# Editing a minibinder against a DinB family protein

The target, a DinB family protein from Rubinisphaera brasiliensis (possibly one domain of it): MSLASQFLPEFDEEMASTRRVLERLPDDKVNWKAHPRSNSIGWVAGHMSEIPGWTIDIINRYEMDAADEDQPRPDQTRQFYLELFDKNVHNAREALLNTDDAHLEQQWTFYWQKQEVFRMPRIDVLRKWVLRHIIHHRGHMCVYYRLNDIPVPGMYGPSADDAGV

The starting design, a 66-residue minibinder: MNEMAYVIAQRFVEKAQGEPFDDEAIEALESFIDYLEERAIDPDNDDDVAMFERLKSILAEARAAR

Predicted structure:
Amino acid sequence: MSLASQFLPEFDEEMASTRRVLERLPDDKVNWKAHPRSNSIGWVAGHMSEIPGWTIDIINRYEMDAADEDQPRPDQTRQFYLELFDKNVHNAREALLNTDDAHLEQQWTFYWQKQEVFRMPRIDVLRKWVLRHIIHHRGHMCVYYRLNDIPVPGMYGPSADDAGV
Amino acid sequence: MNEMAYVIAQRFVEKAQGEPFDDEAIEALESFIDYLEERAIDPDNDDDVAMFERLKSILAEARAAR
């Protein structure tokens, strides 16, 4: 079984679960923060919506320099986040379907203005910075939702509000 | 500050503990500090502010060593 064939079912499961979290985001809570040192719900939602799109850059480029890749976040609504997430997930799945093991085993390098930040095989970047990274943020969102009386989707198992998957 | 910005910041912190900064590294750190100030720092997030101040200190030391 190829690396992409092993990764893709896990990617699909986690993106479907992540989408269920985004679906429940109330627009009036986007500026809420659990602590002054924490990111807001809106920040985390936007970040979660962008992460799947990194898959495209990891697969289609041999490197990326973050100094060249900066865009403002224009909106802070559930609808905007869902549309961005769905677009990124669709394009990420297409990239995963069209790659192979030799490509995924190649080193991929992340820079800031020509200064190397990290370098590792593409598959390791995908596992760490896409898959595990979005799961990490999703865990925080579920806690933030509970603290705001927003119904929490079941993740792997049930929650008080949902039977789970 | 997003985790990618934080990873970049931490890389500069690690570099400061190692070898001296050359002109390109100083320019990159200047550019990153400008990016943080303009776009990425949350002034109400104490950890963001602390990292920002640490990076400015590193830049000052790197400039002085040149």

The site combines helices, strands and loops. Binder N2 and E3 lie against target helices bearing W43, H47, H133 and H137. Binder M4, V7 and I8, in helix 1, cover a hydrophobic patch that includes target F110, V117, F118 and W129. Binder F12 joins A28, F32 and Y35 of helix 2 around target W112, while binder N45, D46 and D47 meet R37 in a target loop.

All structures and outcomes here are computed predictions, untested by experiment. Each mutant is built on and compared with the current lead, initially the starting design, and every edit is to the binder.

## E27->Q + A28->N + N45->E

Is E27->Q + A28->N + N45->E neutral as far as binding goes? No, it is predicted to be highly detrimental. Binder A28 nestles against target Q113 and Q115, with its backbone hydrogen-bonded to W112. Binder E27 only grazes target Q113, and N45 rests on target R37. The mutant cannot be placed reliably. Asparagine may crowd position 28, though the three effects cannot be separated.

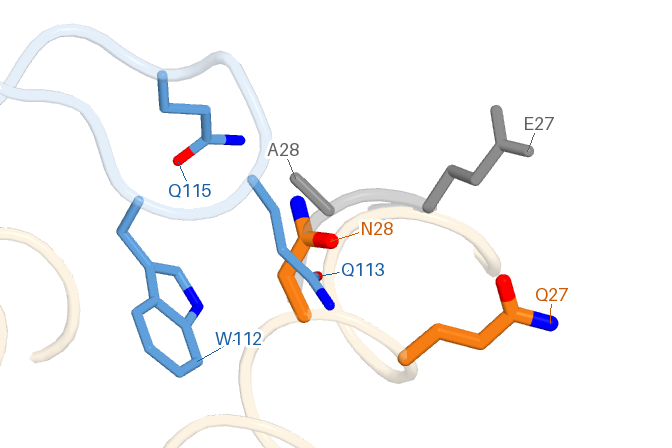
A28->N + E27->Q near target W112, Q113 and Q115, with old side chains gray, new ones orange and target residues blue. Dashes in these pictures mark polar contacts in a single prediction; the text goes by what most predictions agree on, which may be fewer bonds.

## A28->K + D47->Y

Does A28->K + D47->Y make the binder bind better? No, predicted binding is far worse, and no dependable arrangement emerges. A long lysine replaces the alanine beside target W112, and tyrosine removes the charge that pairs binder helix 3 with target R37. Either could contribute.

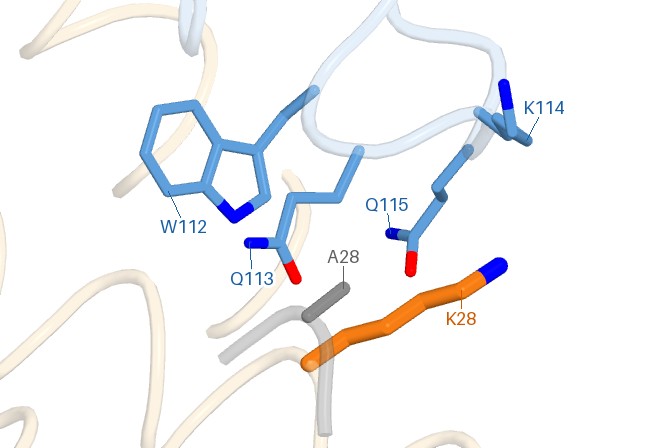
A28->K beside target W112, Q113, K114 and Q115.

## E27->A + F32->M + Y35->D

Should I expect E27->A + F32->M + Y35->D to leave binding intact, or change it? Expect a large change for the worse. Binder F32 and Y35 both press on target W112, whereas E27 is peripheral. The mutant's placement is uncertain, but losing both rings and adding a charge plausibly dismantles the tryptophan's hydrophobic cradle.

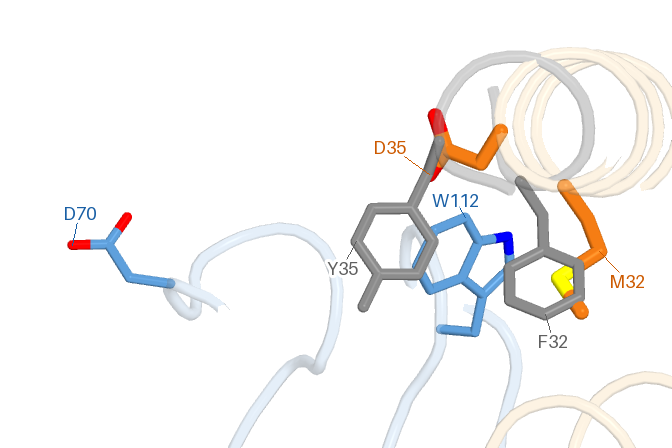
Y35->D + F32->M near target D70 and W112.

## V7->E + D47->E + R63->K

What's V7->E + D47->E + R63->K likely to do to binding? Likely nothing, by the prediction, so the current lead stays. Binder E7 keeps valine's contact with target W129 and adds V117, perhaps through its hydrocarbon stem. Position 63 has no lasting contact either way. Binder E47 loses the salt bridge to target R37 while binder D42 comes against that arginine, suggesting that the bridge is dispensable.

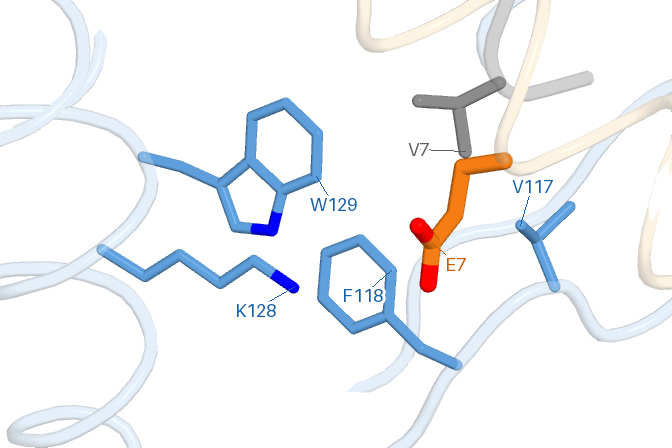
V7->E among target V117, F118, K128 and W129.

## F12->L + A28->Q + S31->E

With F12->L + A28->Q + S31->E, is binding tightened or loosened? Greatly loosened, by the look of the prediction, which yields no trustworthy complex. In the current lead, F12 leans on target W112 and Q115, and S31 hydrogen-bonds to target Q113. Every mutant that enlarges binder A28 has fared badly, consistent with a cramped spot, although each carries other edits.

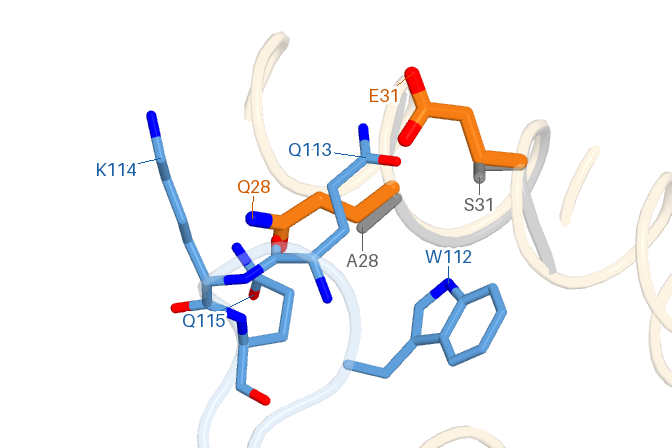
A28->Q + S31->E, overlaid on the earlier design's pose, near target W112, Q113, K114 and Q115.

## R11->F + R39->D

How does R11->F + R39->D alter the interaction with the target? The predicted interaction is enhanced, and this mutant becomes the current lead. In helix 1, R11 touches target V117 and hydrogen-bonds to the E116 backbone. F11 instead lies across target Q115, E116 and V117. In helix 2, D39 gives up arginine's salt bridge to target D70. A flat ring covering the strand is the likelier source of the gain, but neither edit is tested alone.

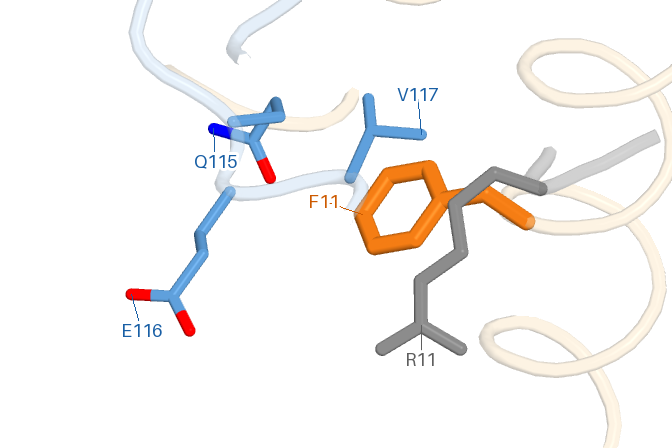
R11->F against target Q115, E116 and V117.

## E24->L + E27->F + D42->F

Is E24->L + E27->F + D42->F a neutral change? Yes, it is predicted to be about neutral, and it is not kept. Position 24 still skims target Q115, F27 makes fuller contact with target Q113, and F42 forfeits a loop salt bridge to target K33. Elsewhere, binder E3 and M4 gain contact with target W129 and W54 respectively, while binder S31 loses its hydrogen bond and N45 leaves target R37. Gains and losses may cancel.

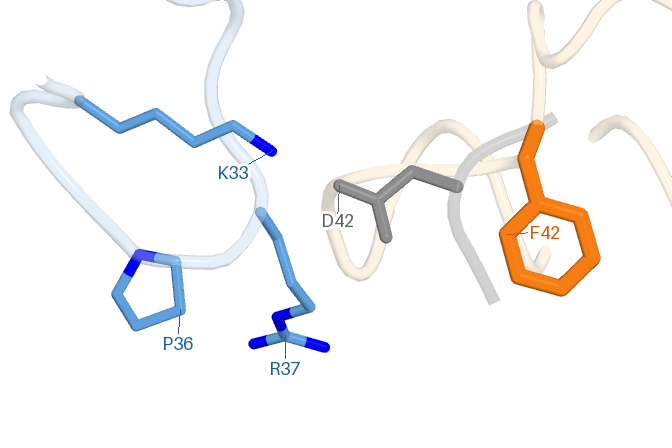
D42->F near target K33, P36 and R37.

## N2->D + E3->P + P43->T

Does N2->D + E3->P + P43->T improve binding? Yes, predicted binding goes up, and all three edits enter the current lead. Where binder N2 rests on target W43, D2 hydrogen-bonds to target H47, H133 and H137. A carboxylate is well suited to accepting such bonds from clustered histidines. P3 trades glutamate's hydrogen bond to target H137 for packing against W129, H133 and H136, and proline generally fits the start of a helix.

In the binder loop, T43 newly meets target R37 and D44 reaches target H35, while the D42 salt bridge and the N45 contact disappear. Binder V7 also gains target F118. The histidine bonds offer an appealing explanation, but the credit belongs to the set.

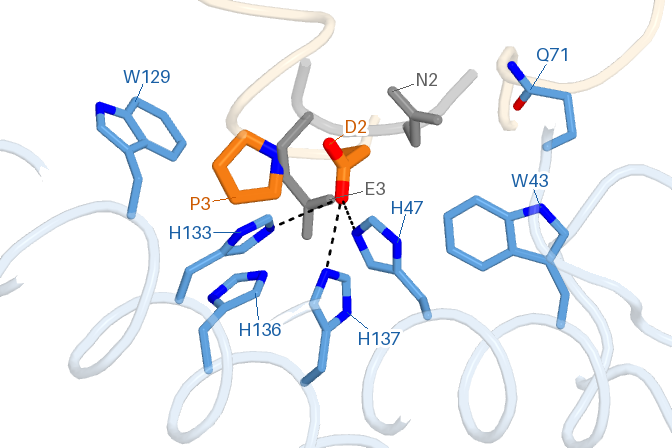
E3->P + N2->D near target W43, H47, W129, H133, H136 and H137.

## V7->E + I41->L

Should I expect V7->E + I41->L to preserve binding or change it? Expect it to stay about the same, so neither edit is kept here. Glutamate lies against target F118 and W129 just as valine does, and loop residue 41 only brushes target R37 in either form.

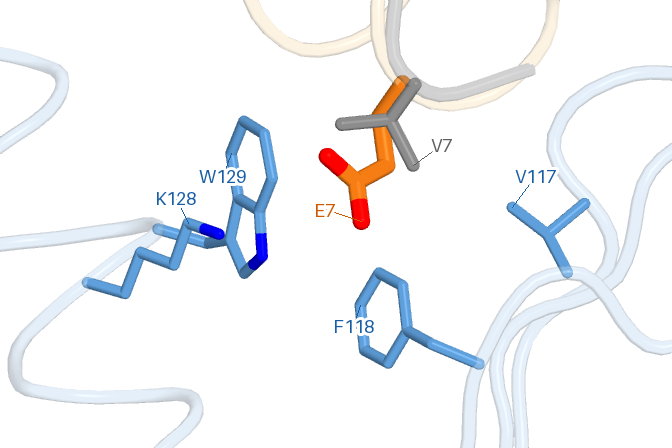
V7->E beside target V117, F118, K128 and W129.

## I41->F + T43->P + D44->E

What's I41->F + T43->P + D44->E likely to do to binding? Little or nothing is predicted, and the current lead stands. Binder F41 settles onto target R37, P43 touches target H35 as well as R37, and E44 retains aspartate's hydrogen bond and packing with target H35. Extra contact along this loop does not seem to be enough.

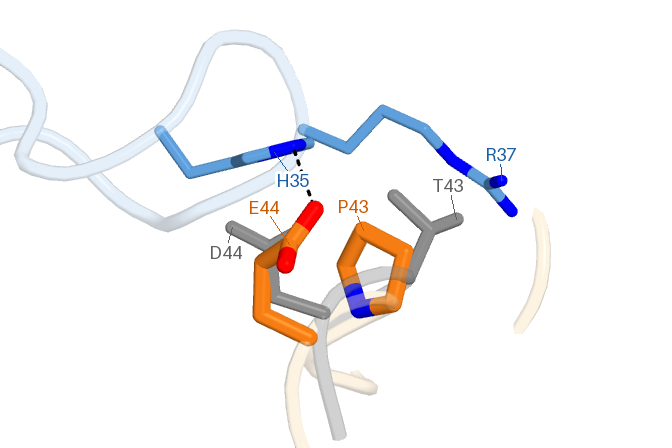
T43->P + D44->E beside target H35 and R37.

## K15->H + E37->W

With K15->H + E37->W, does binding tighten or loosen? It is predicted to loosen sharply, leaving no reliable binding position. Binder K15, in helix 1, scarcely reaches target Q115, and E37, in helix 2, has no consistent target partner. The contacts do not explain this loss.

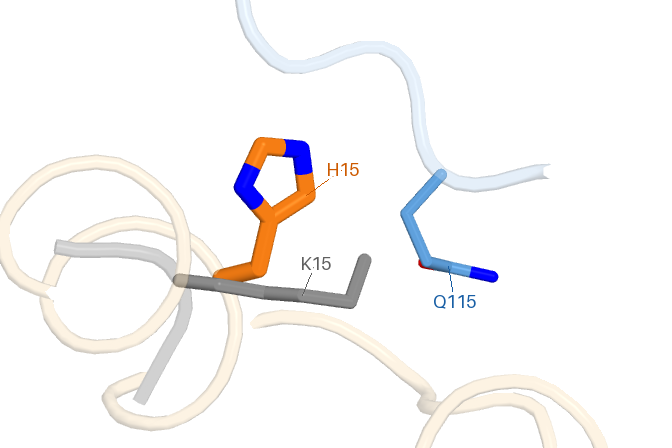
K15->H, overlaid on the earlier design's pose, near target Q115.

## M4->R + E24->A + D42->E

How does M4->R + E24->A + D42->E affect the interaction? The computed interaction is greatly diminished, and the mutant's contacts are uncertain. Binder M4 sits against target F110 and W129, a nonpolar setting where burying arginine's charge is probably costly. Binder E24 only grazes target K114 and Q115, as D42 does target R37 and S38, but those edits may share the blame.

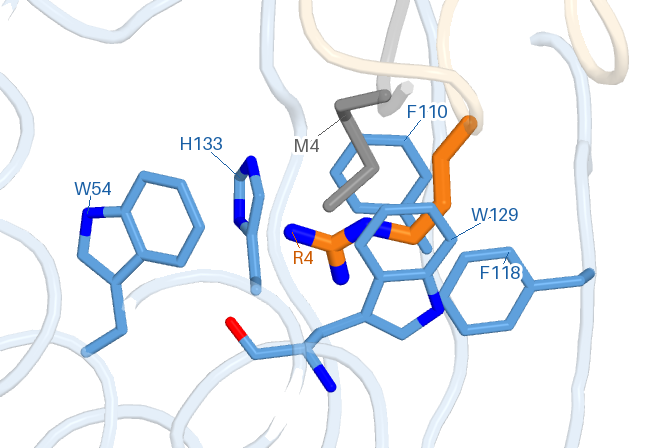
M4->R, overlaid on the earlier design's pose, among target W54, F110, F118, W129 and H133.

## P3->Y + F32->Y + I41->D

Is P3->Y + F32->Y + I41->D neutral for binding? No, it is predicted to be detrimental. Binder Y3 keeps target W129 and H133 but exchanges H136 for K128. Y32 still meets target W112, and residue 41 remains marginal. Binder M4 gains target W54 while F12 loses target Q115, so the bulkier residue at position 3 may be shifting helix 1.

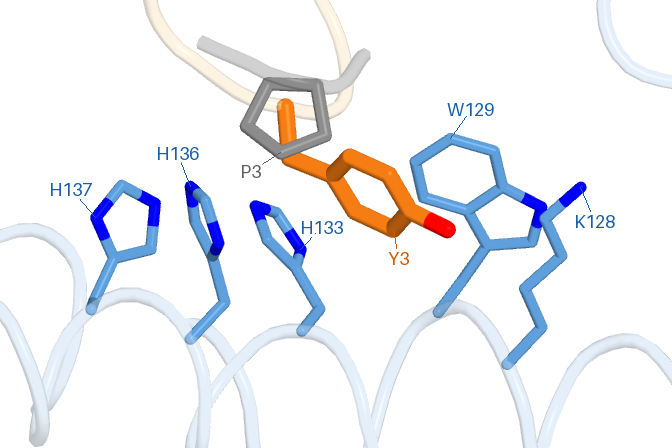
P3->Y near target K128, W129, H133, H136 and H137.

## V7->E + A40->G + I41->L

Does V7->E + A40->G + I41->L make the binder hold the target better? Yes, modelled binding improves, and this becomes the current lead. The edited residues' contacts are unchanged: E7 lies on target F118 and W129, L41 brushes target R37, and G40 has no regular partner.

Because V7->E + I41->L is about neutral on the same parent, A40->G makes the difference, at least in their company. Glycine at the end of helix 2 may let the following loop settle differently. In keeping with that, binder D42 now hydrogen-bonds to target S38 and N39, and the T43 backbone bonds to that of target R37.

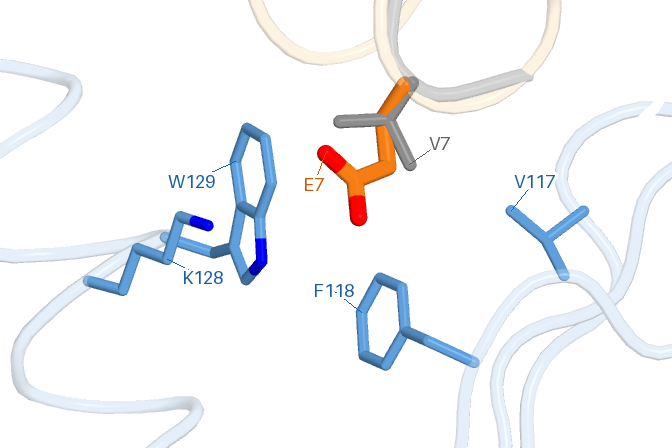
V7->E near target V117, F118, K128 and W129.

## F32->Q + D42->E

Should I expect F32->Q + D42->E to leave binding intact, or alter it? Expect it to become far worse. Binder Q32 still touches target W112, now joined by binder S31, but a polar amide is probably a poor substitute for an aromatic ring. E42, one carbon longer than aspartate, loses the hydrogen bonds to target S38 and N39 and merely skims them, along with R37 and Y144. Either edit could drive the drop.

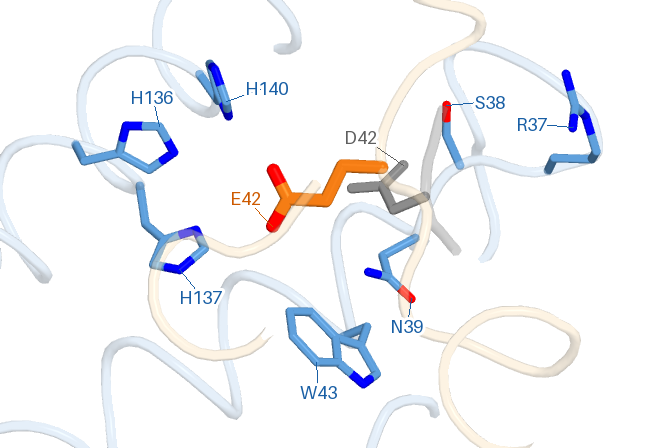
D42->E near target R37, S38, N39 and W43.

## F11->K + L41->I + T43->P

What's F11->K + L41->I + T43->P likely to do to binding? Likely diminish it, according to the prediction. Binder K11 keeps target E116 and V117 but loses Q115, and residue 41 stays peripheral. P43 touches target R37 without the backbone hydrogen bond, and binder D42 loses its packing against target S38. New contacts from binder M4 to target F118 and from E7 to target V117 apparently do not compensate. T43->P also appears in an earlier neutral mutant, which casts suspicion on F11->K, though proline may cost more once G40 is present.

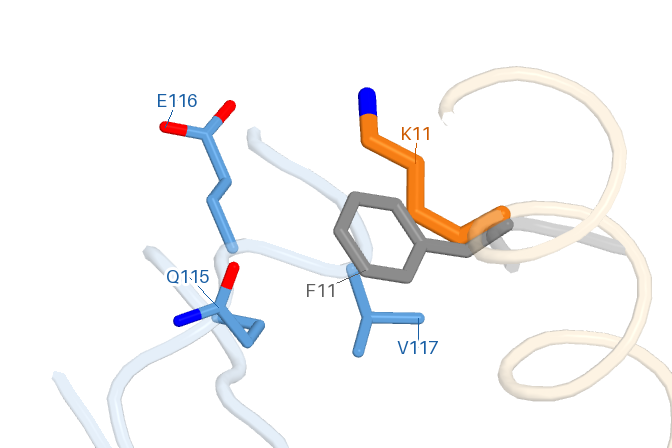
F11->K against target Q115, E116 and V117.

## The resulting design and what the target wants

The best design carries N2->D + E3->P + V7->E + R11->F + R39->D + A40->G + I41->L + P43->T. It is predicted to bind far better than the starting design, and its interface is modelled with confidence.

Its sequence: MDPMAYEIAQFFVEKAQGEPFDDEAIEALESFIDYLEEDGLDTDNDDDVAMFERLKSILAEARAAR

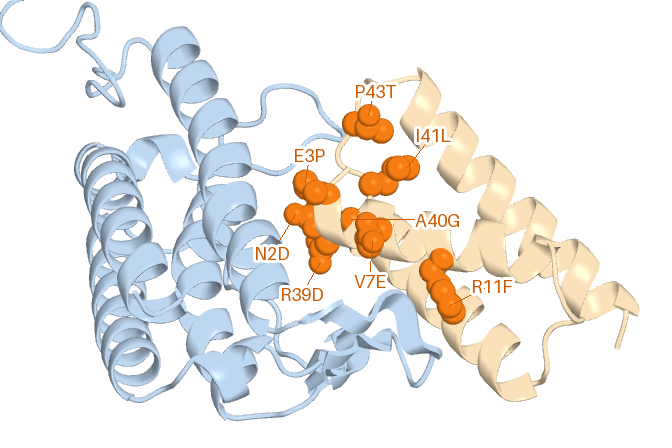
The whole final complex, with the target pale blue, the binder pale orange and side chains that differ from the start as orange spheres.

At the binder's N-terminus, the predictions favor aspartate at position 2, facing target H47, H133 and H137, together with a compact proline at 3. Along helix 1 they favor nonpolar M4 and I8 by target F110, and phenylalanine at 11 over target Q115 to V117. Position 7 accepts valine or glutamate.

Around target W112, they favor aromatic binder residues at 12, 32 and 35 and a small alanine at 28. Toward the target loop at R37 to N39, they favor glycine at binder position 40, followed by a short, hydrogen-bonding aspartate at 42 and a backbone bond from T43.

The changes to avoid, judging from combined edits, are bulk at 3 or 28, positive charge at 4 or 11, polar replacements for the rings at 32 and 35, and glutamate at 42. K15->H + E37->W is also disfavored, for unclear reasons. The starting salt bridges from binder positions 39 and 47 appear expendable, and extra hydrophobic contact at the rim brings no clear predicted gain.